Biochemist: The target is a bacterial DUF2383 domain-containing protein: MNVQTKTDLRPETISKLQDLGRINLDSSKGFDDAAEHVKNPHLADLFRELATERRSQLNELNTFIDVNGEDTVVQGSYAAKFHRMWMKFRDSVSSDNAHTILSEAEYGEDQIKEAYEDALKETAGSPMNDVLQKQYAQVKSAHDRVRDLRDTTASK

The starting minibinder is: SVSRETLEEYERKIERIEELIEEGEEILREAKESGEMDDIELGERRIAYMKAALAIYKLLKRLAEQ

Backbone model:
């Protein structure tokens, strides 16, 4: 009977770690860009904190990918790169950039939260499940914080 | 007649939008070559929207100069 360990993961599990790694990399870059464009210094600090958290999650996933002898994640997606350009355009023509930035951040956090939920279902029983549960808790917490802040700007 | 500040704002927006269209077209070109992006059609629609916005700002600038 073959038992999976963190240094002997199934290819399907590695593929999911790589998917989550790419999403974390894209999210980190998105939060860095948002911090550069938001006028409120407290929102900028929050976005830098979240960018750092996403880089930490990526680095952790890459450590496990690397010890399994597979390709670590070093590049984001073209879709996320285009989206960051699009946000720069929206900022250049928008008069209320805080709400716009928070709305797009919440959409992105919704996507990463869903990606973790799918990964947890597909890796049930994997030795990576404890790592993914911990990261999911961080992602869900960040999603809820961003949503609540967005709703505060919508009431104004 | 419009202020010089308004003309300068149109000029800044035109230049910025031109830069972003170039950036977006390069990203889509690379994405098409790689096959790694699902939303090419959405990206193309967004580029078209940016080009329409550019045309509007160029028109507004031309009218303001008269």
């Amino acid at each position: 009977m073959n038992v999976q360990t963190k240094t002997d993961l199934r290819p399907e599990t590695i593929s999911k770690l790589q998917d989550l790694g790419r999403i974390n990399l894209d999210s980190s870059k998105g939060f860095d860009d948002a911090a550069e464009h938001v006028k409120n210094p407290h929102l900028a600090d929050l976005f830098r904190e979240l960018a750092t958290e996403r880089r930490s999650q990526l680095n952790e996933l890459n450590t496990f990918i690397d010890v399994n002898g597979e390709d670590t994640v070093v590049q984001g997606s073209y879709a996320a790169k285009f989206h960051r350009m699009w946000m720069k355009f929206r900022d250049s023509v928008s008069s209320d950039n805080a709400h716009t930035i928070l709305s797009e951040a919440e959409y992105g956090e919704d996507q990463i939260k869903e990606a973790y939920e799918d990964a947890l279902k597909e890796t049930a029983g994997s030795p990576m499940n404890d790592v993914l549960q911990k990261q999911y808790a961080q992602v869900k917490s960040a999603h809820d914080r961003v949503r609540d802040l967005r709703d505060t700007t919508a009431s104004k | 007649s419009v202020s010089r500040e308004t003309l300068e704002e149109y000029e800044r927006k035109i230049e910025r939008i031109e830069e972003l269209i170039e950036e977006g077209e390069e990203i889509l070109r690379e994405a098409k070559e790689s096959g790694e992006m699902d939303d090419i059609e959405l990206g193309e629609r967004r580029i078209a929207y940016m080009k329409a916005a550019l045309a509007i700002y160029k028109l507004l600038k031309r009218l303001a100069e008269q």

Structural biologist: Every structure and outcome here is computed, not measured in an assay.

Biochemist: Is G24A with A48E expected to increase the binder's affinity?

Structural biologist: Yes, an increase is expected, and this becomes the reference. In the binder's first helix, G24 only grazes target F82 and M85, whereas alanine packs against both. E48, in the second helix, makes no lasting contact. The added methyl plausibly fills a hydrophobic gap, though the substitutions aren't separated.

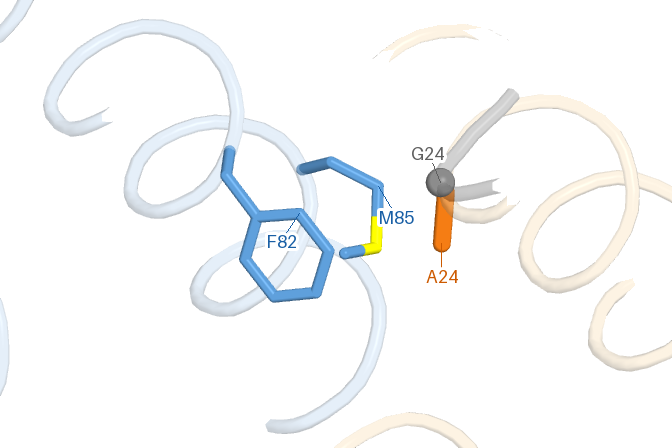
G24A beside target F82 and M85, with the old side chain gray, the new one orange and target residues blue. Here and below, any dashes link polar atoms that lie close in one sampled model; a bond that most other predictions lack is treated as absent in the text.

Biochemist: My colleague thinks R16K with E23M binds more poorly. Do the predictions agree?

Structural biologist: Yes, by a wide margin. Binder E23 lies against target M85 and forms a salt bridge with K88; methionine loses the bridge and only brushes M85. Binder position 16 has slight contact either way, so I suspect the missing carboxylate.

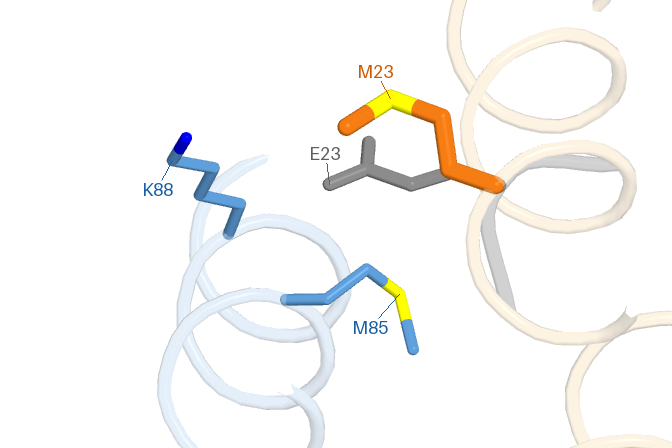
E23M with target M85 and K88.

Biochemist: What is the net effect of I27K with R46I?

Structural biologist: A large predicted loss, with no reliable binding pose. In the reference, binder I27 rests on target K81 and F82, and R46 on F82 and W86. Lysine near K81 could be repelled, and isoleucine may lack arginine's reach.

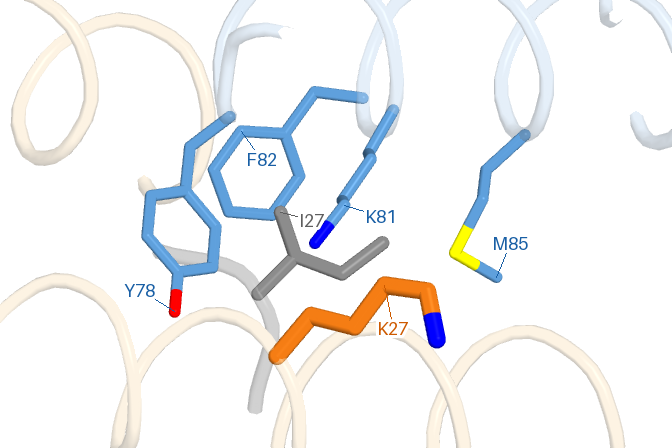
I27K with target Y78, K81, F82 and M85.

Biochemist: Would S3T with I47L improve our hit?

Structural biologist: Yes, an improvement is predicted, and both carry forward. Binder position 3, in a loop, stays off the target, and L47 touches target F82 less than isoleucine does. Elsewhere, binder L28 regains packing on F82, lost in the first step, and E30 pairs with target K81, so the benefit may be indirect.

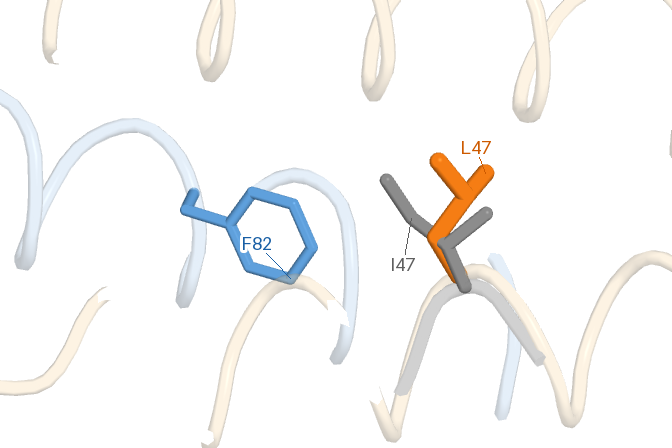
I47L with target F82.

Biochemist: Is E23M with G43I a tighter or looser binder?

Structural biologist: Much looser, by prediction, and the complex can't be modelled with confidence. The acid that pairs with target K88 is gone again, and a branched side chain replaces a second-helix glycine that skims target F82. Either could be responsible.

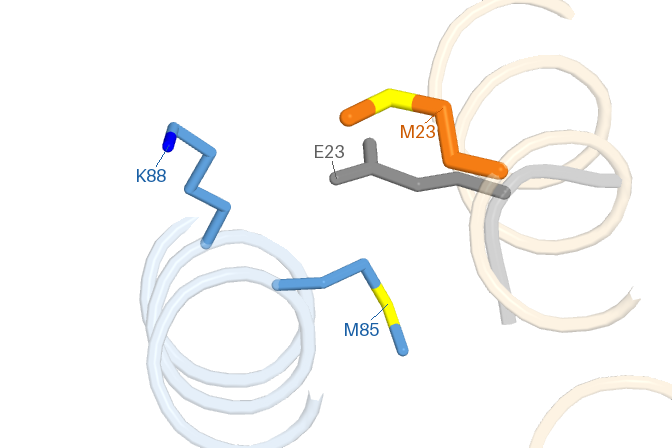
E23M with target M85 and K88.

Biochemist: Should E30D with A31M raise affinity?

Structural biologist: No; a large decrease is expected. Binder D30 keeps contact with target Y78 but loses the salt bridge to K81, probably because it is shorter. M31 reaches target A79 as well as Y78, without rescuing the pair.

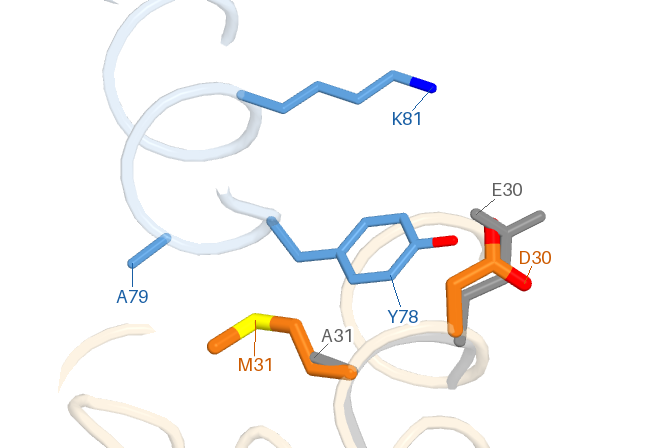
E30D and A31M with target Y78, A79 and K81.

Biochemist: Is my colleague right that A31M with S34N binds more poorly?

Structural biologist: Yes, far more poorly in the prediction. Binder M31 extends from target Y78 to A79 and F82, and N34 packs on Y78, which serine hardly meets. These added contacts don't explain the loss, although both variants with M31 suffer, suggesting that alanine fits better.

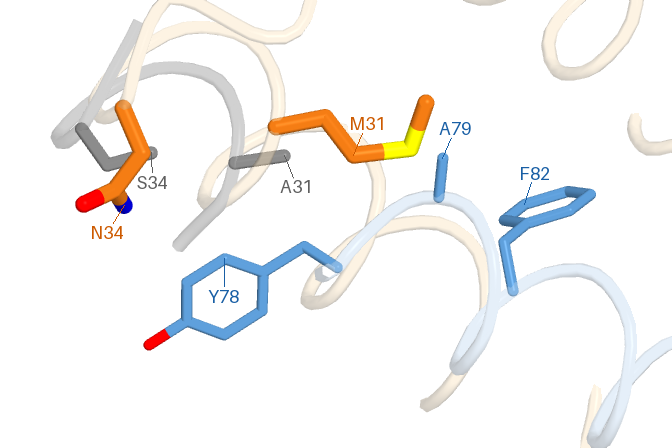
A31M and S34N with target Y78, A79 and F82.

Biochemist: What net effect does R16K with L20A have?

Structural biologist: A large computed loss. Binder L20 spans target M85, K88 and F89, but alanine retains only F89. Although K16 settles against target S92, the smaller hydrophobic surface at position 20 is the likelier cause.

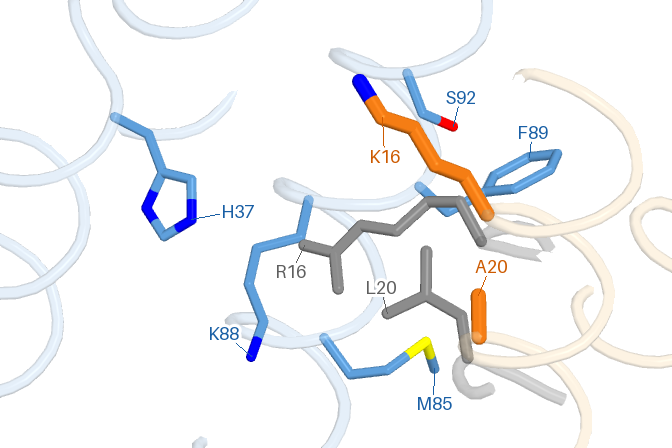
L20A and R16K with target H37, M85, K88, F89 and S92.

Biochemist: Would swapping to A24V with E36K be an improvement?

Structural biologist: No, a setback is predicted. Binder V24 keeps target M85 but loses F82, and the E23 bridge to target K88 disappears, perhaps because valine crowds the site. In the binder's loop, K36 still touches target Y78 but forfeits glutamate's salt bridge with R22.

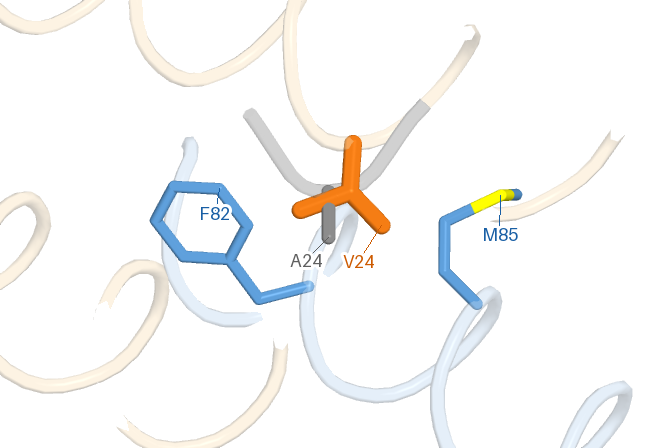
A24V with target F82 and M85.

Biochemist: Is E30K with E36D tighter or looser than the reference?

Structural biologist: Looser, as modelled. Both binder residues stay on target Y78, and D36 gains a hydrogen bond to its backbone, but the salt bridges to K81 and R22 vanish. Those basic residues seem to prefer glutamate's charge and length.

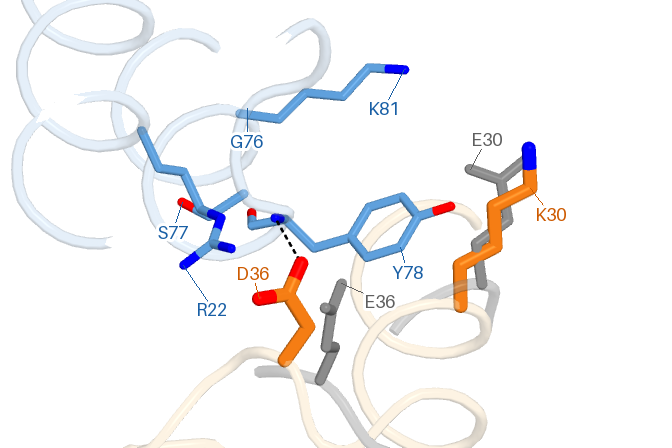
E36D and E30K with target R22, Y78 and K81.

Biochemist: Is G43N with A53Q expected to increase affinity?

Structural biologist: Yes, an increase is expected, making this the reference. Binder N43 packs on target F82, which glycine only skims, and Q53 keeps alanine's contact with F89. Binder I27 also gains target Y78, and E36 hydrogen-bonds to its backbone. Amides may cover these rings while staying partly solvated, but neither substitution can take sole credit.

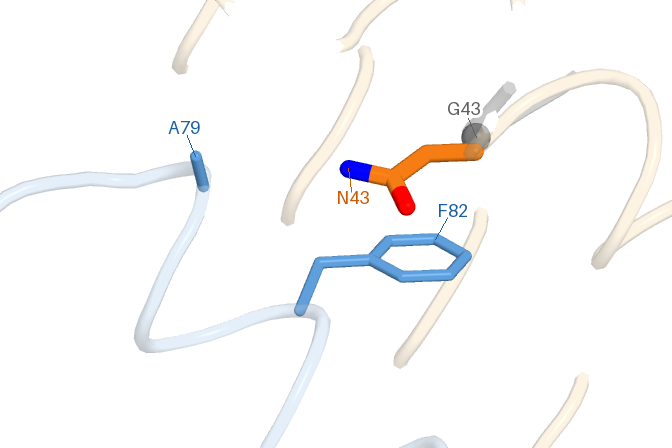
G43N with target A79 and F82.

Biochemist: My colleague expects L20Y with L42R to bind more poorly. Your opinion?

Structural biologist: The prediction strongly agrees, and no dependable pose emerges. Tyrosine may be too bulky for the binder leucine's place among target M85, K88 and F89. Binder L42 only brushes target Y107, but arginine there could contribute too.

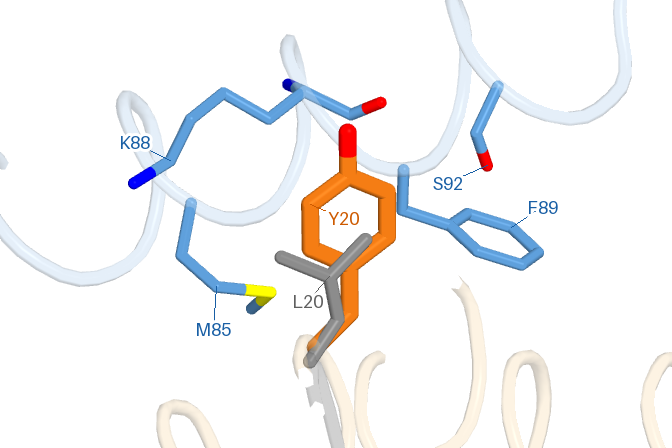
L20Y, laid onto the earlier design's pose, with target M85, K88, F89 and S92.

Biochemist: What is the net effect of A24G with M50L?

Structural biologist: A large predicted loss. Binder G24 gives up close packing on target F82 and M85. L50 retains methionine's partners, M85, W86 and F89, yet binder K13 and I17 lose their hold on target S92, F89 and V93. The missing methyl or leucine's branching might shift the fit.

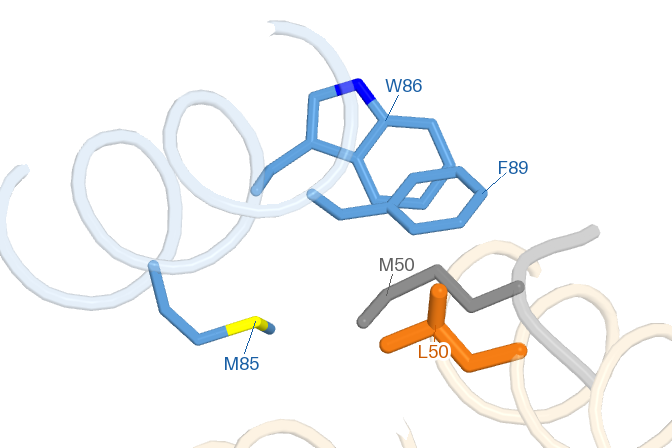
M50L with target M85, W86 and F89.

Biochemist: Would I17F with Y57I improve our hit?

Structural biologist: No, a major setback is predicted. Binder F17 still meets target F89 and V93, but I57 loses tyrosine's contact with V93, and binder K13 loses its hydrogen bond to the target S92 backbone. Moving the ring between helices apparently spoils this end of the interface.

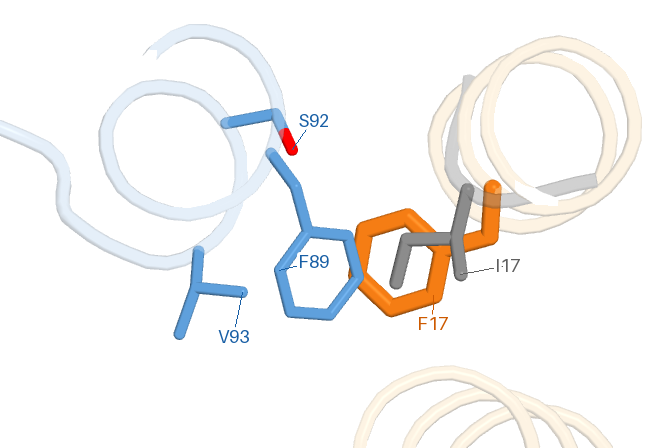
I17F with target F89, S92 and V93.

Biochemist: Is E23K with R46F tighter or looser?

Structural biologist: Far looser, by prediction, with no trustworthy pose. Lysine would bring a like charge toward target K88, and phenylalanine may not reproduce the way binder R46 lies along target F82 and W86.

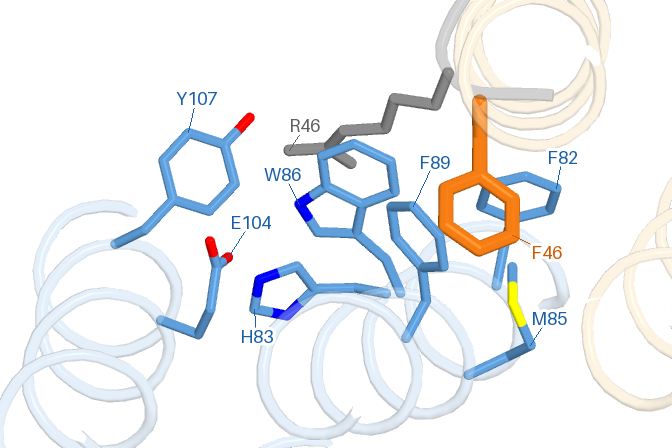
R46F, laid onto the earlier design's pose, with target F82, W86 and their neighbours.

Biochemist: Should E30Q with N43I increase affinity?

Structural biologist: No; a large decrease is expected. Binder Q30 stays on target Y78 but cannot form a salt bridge with K81. I43 still contacts target F82, while binder L28 loses that ring and E36 loses target R22. Lost charge pairing and an awkward isoleucine are both plausible causes.

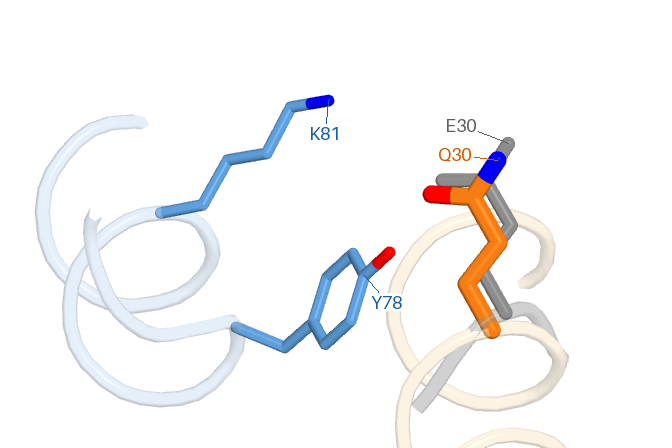
E30Q with target Y78 and K81.

Biochemist: Which design is best overall?

Structural biologist: The one carrying S3T, G24A, G43N, I47L, A48E and A53Q, predicted to bind far better than the start, with a confidently modelled interface: SVTRETLEEYERKIERIEELIEEAEEILREAKESGEMDDIELNERRLEYMKAQLAIYKLLKRLAEQ

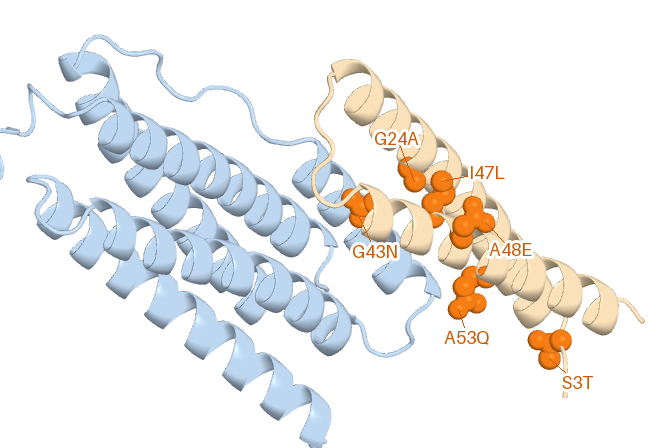
The final complex, with the target pale blue, the binder pale orange and changed side chains as orange spheres.

Biochemist: What does this target want from a binder?

Structural biologist: The predictions favor close coverage of its helical face, formed by Y78, F82, M85, W86, F89 and V93. On the binder, that means aliphatic I17, L20 and I27, flexible M50, long R46, aromatic Y57, small alanines at 24 and 31, and amides at 43 and 53. Around these, binder glutamates 23, 30 and 36 pair with target K88, K81 and R22.

They disfavor neutralizing, shortening or reversing those acids, resizing binder positions 20 and 24, and placing methionine at 31 or isoleucine at 43. Because the substitutions come in pairs, each single-position preference remains an inference.